How does a small protein hold on to a surface that is greasy in the middle and charged around the edge? That is the problem posed by this site on a monooxygenase from Pseudomonadota. Its centre offers Phe, Ile, Met and Trp side chains, which favor oily partners, while Arg, Lys and Glu residues around them call for matching charges. The binder is a 66-residue minibinder with a loop at its start, three helices and a short tail. Everything below, structures and outcomes alike, is computed; nothing has been measured in the laboratory.

Target sequence: MAPCIVVCHFQLPVPTEAQFIEIAKRSAPMFRQLGERGLVSKDYVRGEGGAGGVYVWESRAAAEAWFTEAKLAEYAQIFGARPTLTWYDAHLTVDNKAGQVRINGQPVAGS

Starting binder sequence: EEYDFSEEQIEEVLEIFEEFYEEAEENGGDPFDEMQKFFRKKKREYIENGNYPLLIAFRSLFAAFI

This is the structural model for those sequences.
């Protein structure tokens, strides 16, 4: 099953690098728990024009279970901004740290 | 652009995490459902108390929680 990548971006004031790291690492335990719900990884990203997260999910279904319209609307109301989400199905992955090529999440023999 | 939050704003943001984790542990259930309830309450408190500098810092948590 193809992994799903979601790029989440906010147009909000971006803290300094030190403040961003300090805040972000306090949330990390929650996203560690999402591993049980199919989150493979989240990169907290800080850059031009905002901040956000780059999420890798085991499947599109797992990502959709987290990024529901109801949750996004509620969080937009709470935080005063709606994130931009861009969705990708990751059909082929080159993972040099694992020494693998994966097709729809499955290692290719001899990769 | 980059925004250097004050020490008070950062301390409040860090305390929000501690307060949330304590409440989520006490309530049990799905912590992510508790997260929405907790943040709705915090927003209401900042607005009702007129704590707009803290509300601004609170909003920066969005990227950390979603």
């Amino acid at each position: 099953m193809a992994p799903c990548i979601v790029v989440c971006h906010f147009q909000l004031p971006v803290p300094t690098e030190a403040q961003f790291i300090e805040i972000a690492k306090r949330s990390a335990p929650m996203f560690r728990q999402l591993g049980e719900r199919g989150l493979v990884s989240k990169d907290y990203v800080r850059g031009e024009g905002g901040a956000g997260g780059v999420y890798v999910w085991e499947s599109r279904a797992a990502a959709e279970a987290w990024f529901t319209e109801a949750k996004l609307a509620e969080y937009a109301q709470i935080f005063g901004a709606r994130p931009t989400l861009t969705w990708y199905d990751a059909h082929l992955t080159v993972d040099n740290k694992a020494g693998q090529v994966r097709i729809n999440g499955q290692p290719v023999a001899g990769s | 652009e980059e925004y250097d939050f004050s020490e008070e704003q950062i301390e409040e943001v860090l305390e929000i995490f501690e307060e949330f984790y304590e409440e989520a542990e006490e309530n049990g259930g799905d912590p992510f459902d508790e997260m929405q309830k907790f943040f709705r309450k915090k927003k209401r408190e900042y607005i009702e108390n007129g704590n707009y500098p803290l509300l601004i810092a609170f909003r920066s948590l969005f990227a950390a929680f979603i």

Each candidate is compared with the current lead, which at first is the starting binder.

Leu61 sits on helix 3 of the binder, facing the oily part of the site. What happens with Leu61→Tyr, a larger side chain with a polar hydroxyl?

Prediction: the predicted effect is negative, so the current lead stays. Leu61 rests against the target's Ile23. Tyr61 keeps that contact and adds the target's Pro15 and Gln19, while the binder's Phe58 loses Ile78. The extra contacts don't explain the loss; perhaps the bulkier, more polar ring fits less comfortably here.

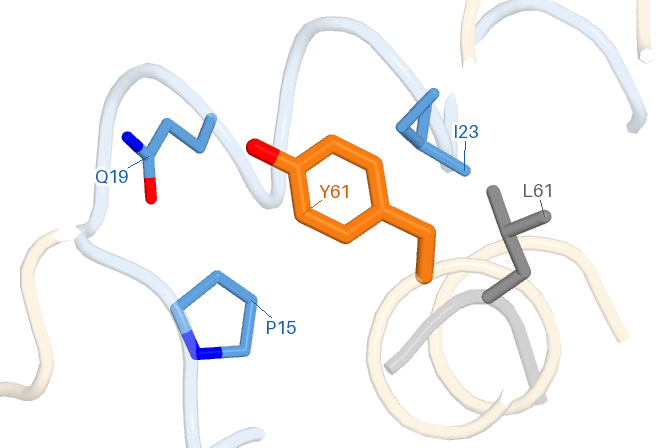
Close-up of Leu61→Tyr near the target's Pro15, Gln19 and Ile23, with the old side chain in gray, the new one in orange and target residues in blue. Dashes in these pictures mark polar contacts in a single prediction; some don't hold up in repeat predictions, and the text doesn't count them.

Three changes now come together: Phe17→Met on helix 1, with Leu61→Val and Phe62→Asp on helix 3. Does the current lead tolerate them?

Prediction: a predicted loss, and none of the three is kept. Met17 holds the same target neighbours as Phe17: Ile23, Arg26 and Ser27. The shorter Val61 has only a faint hold on Ile23. Asp62 still lies by the target's Phe79 and gains Tyr75, but it puts a negative charge where an aromatic ring was. That is a plausible cost, though the candidate can't separate it from the other changes.

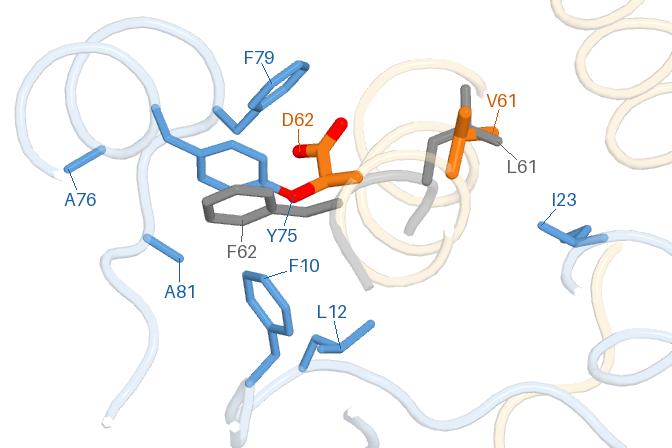
Close-up of Leu61→Val and Phe62→Asp, with the target's Ile23, Tyr75 and Phe79 among the residues drawn.

Lys43 is on helix 2, its long charged side chain reaching the target's Ile78 and hydrogen-bonding to the backbone of Gln77. What if it is cut back by Lys43→Ala?

Prediction: a large predicted gain, and Ala43 enters the current lead. The hydrogen bond to Gln77 disappears, but the small methyl group still touches Ile78. A likely reason is that a charged amine is costly to hold against an oily residue, and one hydrogen bond does not repay that cost.

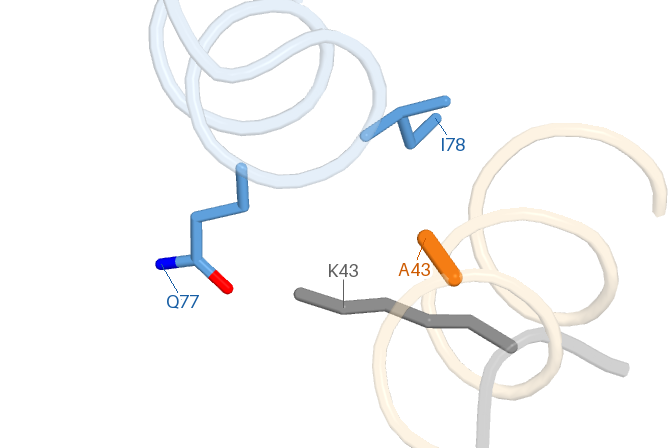
Close-up of Lys43→Ala beside the target's Gln77 and Ile78.

Phe39, also on helix 2, lies at the margin of the contact. Does Phe39→Lys, swapping an aromatic ring for a flexible positive charge, help?

Prediction: the predicted effect is negative, and Phe39 remains. In the current lead it only grazes the target's Ile78, whereas Lys39 makes fuller contact with it. More contact does not mean a better score here; the inference is again that a charge sits poorly beside Ile78.

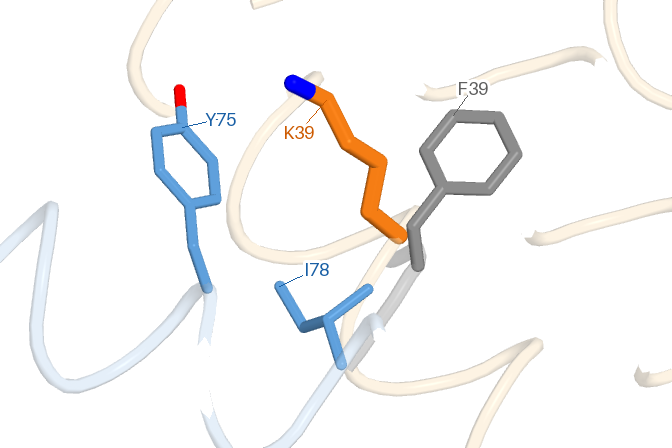
Close-up of Phe39→Lys near the target's Tyr75 and Ile78.

On helix 3, Arg59 reaches the target's Leu12 and Phe79, and its side chain hydrogen-bonds to the backbone of Ile78 and Phe79. Can Arg59→Lys, which keeps the positive charge, do the same job?

Prediction: a predicted loss; Arg59 stays. Lys59 still touches Leu12 and Phe79 but keeps only the hydrogen bond to Phe79. Losing the one to Ile78 probably accounts for some of the drop, since the charge itself is unchanged.

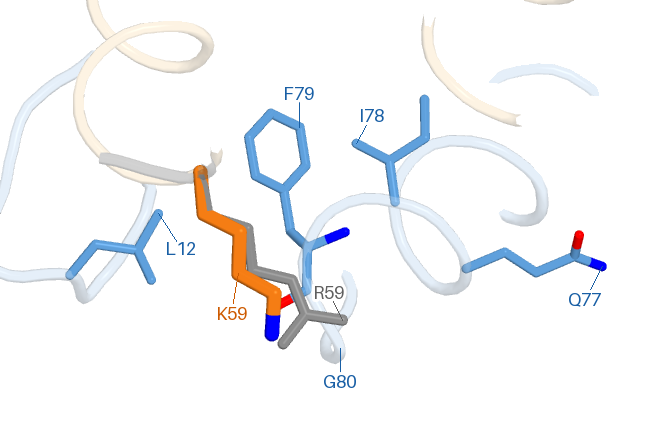
Close-up of Arg59→Lys near the target's Leu12, Ile78 and Phe79.

What about the same position with Arg59→Gln, which is shorter and uncharged but still able to hydrogen-bond?

Prediction: no clear change, so the current lead is left as it is. Gln59 keeps both backbone hydrogen bonds, to the target's Ile78 and Phe79, along with the contacts to Leu12 and Phe79. This suggests that the hydrogen bonds matter more here than the positive charge.

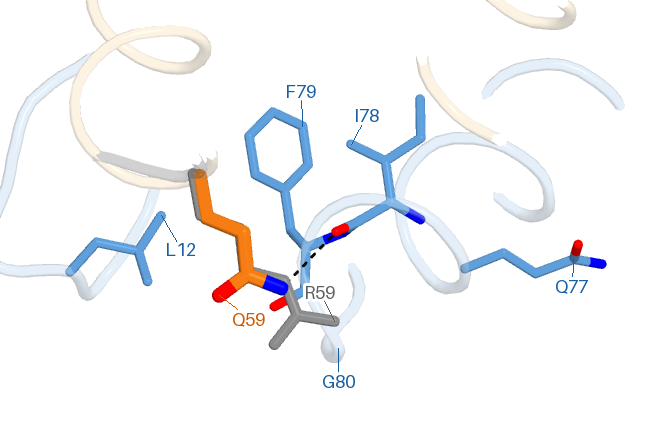
Close-up of Arg59→Gln near the target's Leu12, Ile78 and Phe79.

Next, Ile10→Phe on helix 1 is combined with Ser60→Ile and Leu61→Tyr on helix 3. Do larger side chains at all three places improve the fit?

Prediction: a large predicted loss, and the current lead is unchanged. Phe10 trades the target's Gln19 for Glu22. Ile60 gives up a side-chain hydrogen bond to the backbone of Pro13 but rests on Leu12, Pro13 and Pro15. Tyr61 keeps Ile23 and loses Pro15. Elsewhere, the binder's Glu1 loses its backbone pairing with Val14. Leu61→Tyr also lost when tried alone, but the share of each change here is unknown.

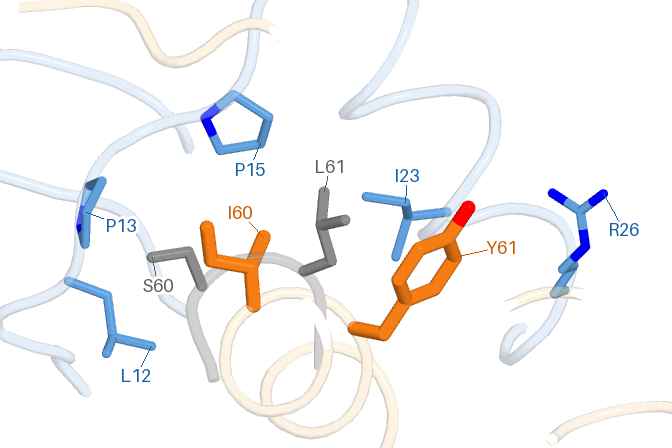
Close-up of Ser60→Ile and Leu61→Tyr around the target's Leu12, Pro13, Pro15 and Ile23.

Tyr21→Glu on helix 1, Gln36→Val on helix 2 and Leu61→Tyr on helix 3 form the next candidate. How does it compare?

Prediction: the predicted effect is negative, and all three are dropped. Tyr21 hydrogen-bonds to the backbone of the target's Arg26 and lies against Met30; Glu21 keeps no steady contact. Val36 swaps Lys71 and Tyr75 for Glu74. Tyr61 gains a hydrogen bond to Gln19, yet the candidate still falls short. The emptied position 21 is a reasonable suspect, not a proven one.

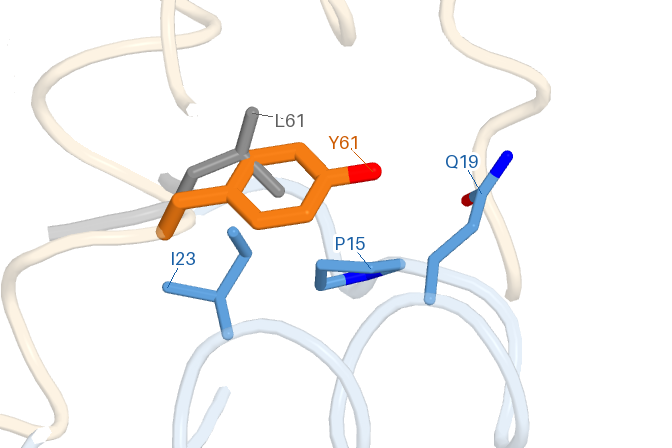
Close-up of Leu61→Tyr in this combination, near the target's Pro15, Gln19 and Ile23.

Ser60 returns to the question alone. Its side chain hydrogen-bonds to the backbone of the target's Pro13; can Ser60→Asp improve on that?

Prediction: a large predicted loss, so Ser60 stays. Asp60 still touches Pro13, but the hydrogen bond is gone. A negative charge left beside a nonpolar proline, without that bond, is the likely problem.

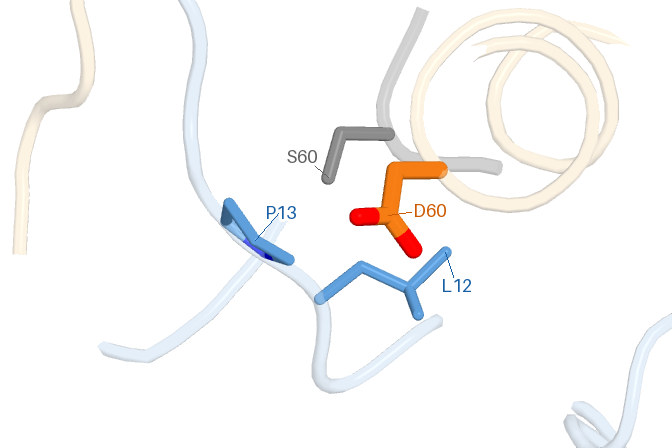
Close-up of Ser60→Asp near the target's Leu12 and Pro13.

Could Pro31→Phe and Ala43→Ser on helix 2, together with Phe65→Tyr near the end of helix 3, strengthen the current lead?

Prediction: a predicted loss, with nothing carried forward. Phe31 gains firmer contact with the target's Met30, Ser43 adds a hydrogen bond to the backbone of Ile78, and Tyr65 keeps all of Phe65's contacts. However, the binder's Phe20 and Tyr21 both lose Met30. The local contacts don't reveal which change is responsible.

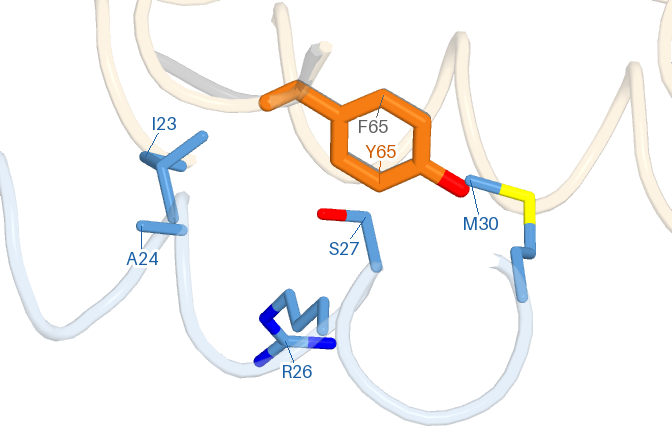
Close-up of Phe65→Tyr among the target's Ile23, Arg26, Ser27 and Met30.

Gln36→Leu on helix 2 now joins Arg59→Gln and Ser60→Ile on helix 3. What does making these three positions less polar do?

Prediction: a predicted gain, and all three changes enter the current lead. Leu36 keeps the target's Lys71 and Tyr75 and adds Glu74. Gln59 retains both backbone hydrogen bonds but loses Leu12. Ile60 exchanges its hydrogen bond for contact with Pro13 and Val14, a sensible match of oily with oily. Gln59 made no clear difference alone, but how the gain divides between the other two is not shown.

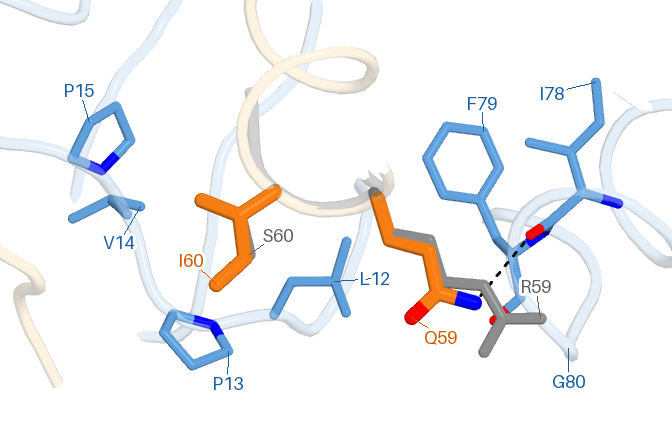
Close-up of Arg59→Gln and Ser60→Ile near the target's Pro13, Val14, Ile78 and Phe79.

What follows from Ile10→Phe on helix 1, Arg40→Lys on helix 2 and Ile66→Val in the tail?

Prediction: the predicted effect is positive, and the trio joins the current lead. Phe10 keeps the target's Gln19 and adds Glu22 and Ile23. Lys40 preserves the salt bridge with Glu74, and Val66 keeps every contact of Ile66, including its backbone hydrogen bonds to Lys42 and Tyr55. The broader reach of the aromatic ring may help, but the three changes are not tested apart.

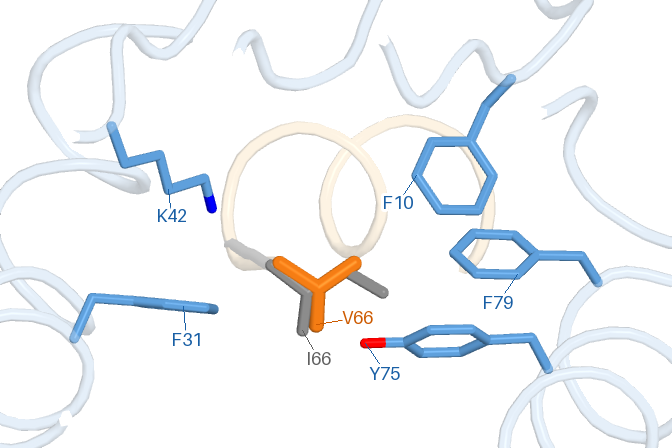
Close-up of Ile66→Val near the target's Phe10, Lys42, Tyr75 and Phe79.

Phe17→His on helix 1, Pro31→Ile on helix 2 and Phe65→Arg on helix 3 come next. Can the site accept two more polar side chains in place of aromatic ones?

Prediction: a large predicted loss; the current lead stands. His17 keeps the target's Ile23 and adds Arg26, and Ile31 gains Met30. Arg65 loses Met30 and Arg26, although its backbone still bonds to Ser27. Placing a positive charge in a spot that borders the target's own Arg26 is a likely handicap, but the changes arrive together.

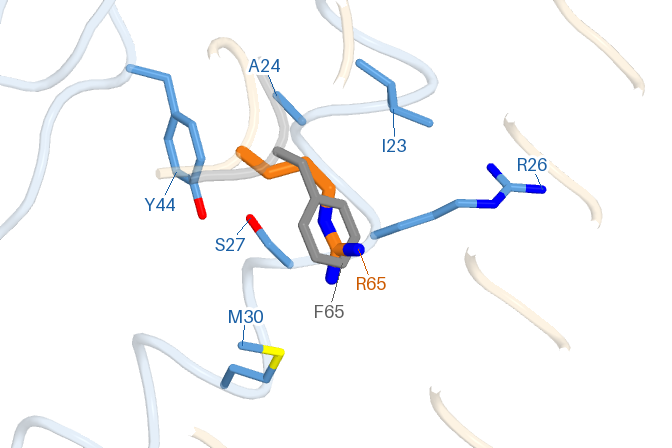
Close-up of Phe65→Arg near the target's Ile23, Arg26, Ser27 and Met30.

Three polar or charged changes follow: Asp4→Glu in the first loop, with Glu18→Asp and Tyr21→Arg on helix 1. Is the current lead improved?

Prediction: a predicted loss, and none is kept. Glu4 still touches the target's Thr16 but loses the hydrogen bond to Gln19. Asp18 maintains the salt bridge with Arg26. Arg21 has only slight contact with Arg26 and Met30, and the hydrogen bond to the backbone of Arg26 is lost. Like charges at Arg21 and Arg26 probably don't help.

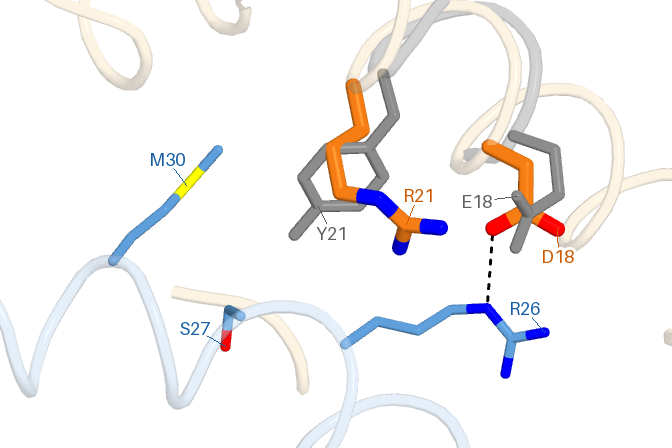
Close-up of Glu18→Asp and Tyr21→Arg near the target's Arg26, Ser27 and Met30.

How much does side-chain size matter when Met35→Ile on helix 2 is joined by Ile60→Leu and Phe65→Ser on helix 3?

Prediction: a large predicted loss, leaving the current lead in place. Ile35 keeps the target's Met30, and Leu60 swaps Val14 for Leu12. Ser65 holds on to Ile23 and its backbone hydrogen bond to Ser27, but loses Arg26 and Met30. Replacing a large ring with a tiny polar group is the most visible sacrifice, though not an isolated one.

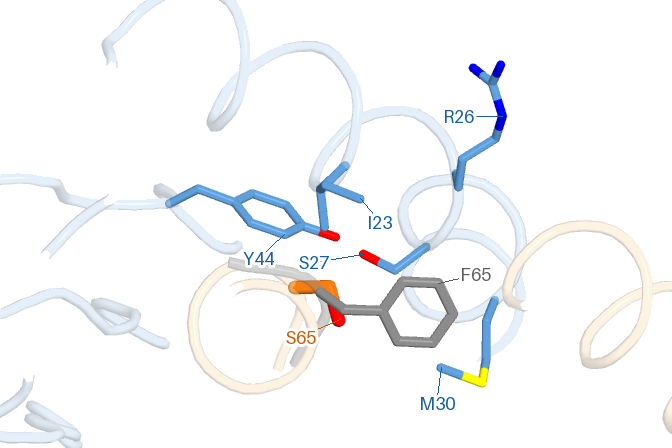
Close-up of Phe65→Ser near the target's Ile23, Arg26, Ser27 and Met30.

Finally, Glu2 in the first loop forms a salt bridge with the target's Arg46 and touches Thr16. Is it needed, or will Glu2→Gly serve?

Prediction: a predicted loss, so Glu2 remains. Gly2 has no side chain to pair with Arg46 and makes only faint contact with the target. Nearby, the binder's Glu1 loses its backbone pairing with Val14, and Phe5 loses its hold on Gln19. The missing charge pair is the simplest explanation.

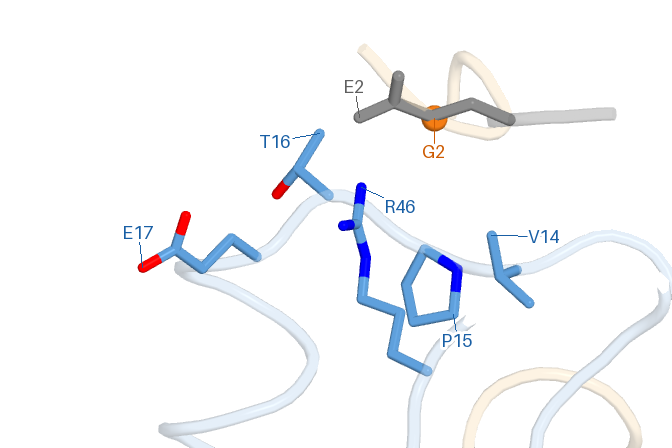
Close-up of Glu2→Gly near the target's Val14, Thr16 and Arg46.

The current lead is now the overall best, and it is predicted to be far better than the starting binder. It carries Ile10→Phe, Gln36→Leu, Arg40→Lys, Lys43→Ala, Arg59→Gln, Ser60→Ile and Ile66→Val.

Final binder sequence: EEYDFSEEQFEEVLEIFEEFYEEAEENGGDPFDEMLKFFKKKAREYIENGNYPLLIAFQILFAAFV

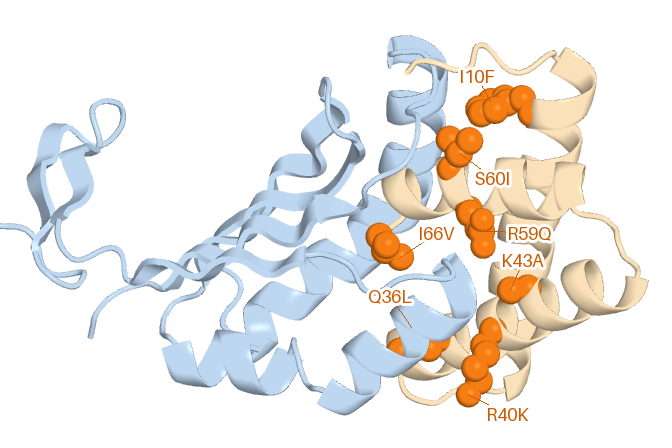
The whole final complex, with the target in pale blue, the binder in pale orange and the side chains that differ from the start as orange spheres.

What does this target want from a binder? The predictions favor an oily core with polar groups only where they find partners. Leu61 is the best choice tried against the target's Ile23: Tyr loses alone, and Val loses in company. Phe65, set among Ile23, Arg26, Ser27 and Met30, appears to need its plain aromatic ring, since Tyr, Arg and Ser all appear in losing combinations. Tyr21 also looks worth keeping, with the same caution.

Near Ile78, a small Ala at position 43 is strongly favored over Lys, and Phe is favored over Lys at position 39. Position 59 wants a side chain that bonds to the backbone of both Ile78 and Phe79, which Gln does without a charge. Position 60 should avoid Asp; Ile is part of a gain, but also of a large loss beside Tyr61, so its value depends on its company.

At the rim, charge earns its place by pairing: Glu2 with the target's Arg46, Glu18 with Arg26, and Lys40 with Glu74. Only Glu2 is tested alone. The broader caution is that added contacts, or even an added hydrogen bond, do not guarantee a predicted gain; the side chain must also suit its surroundings.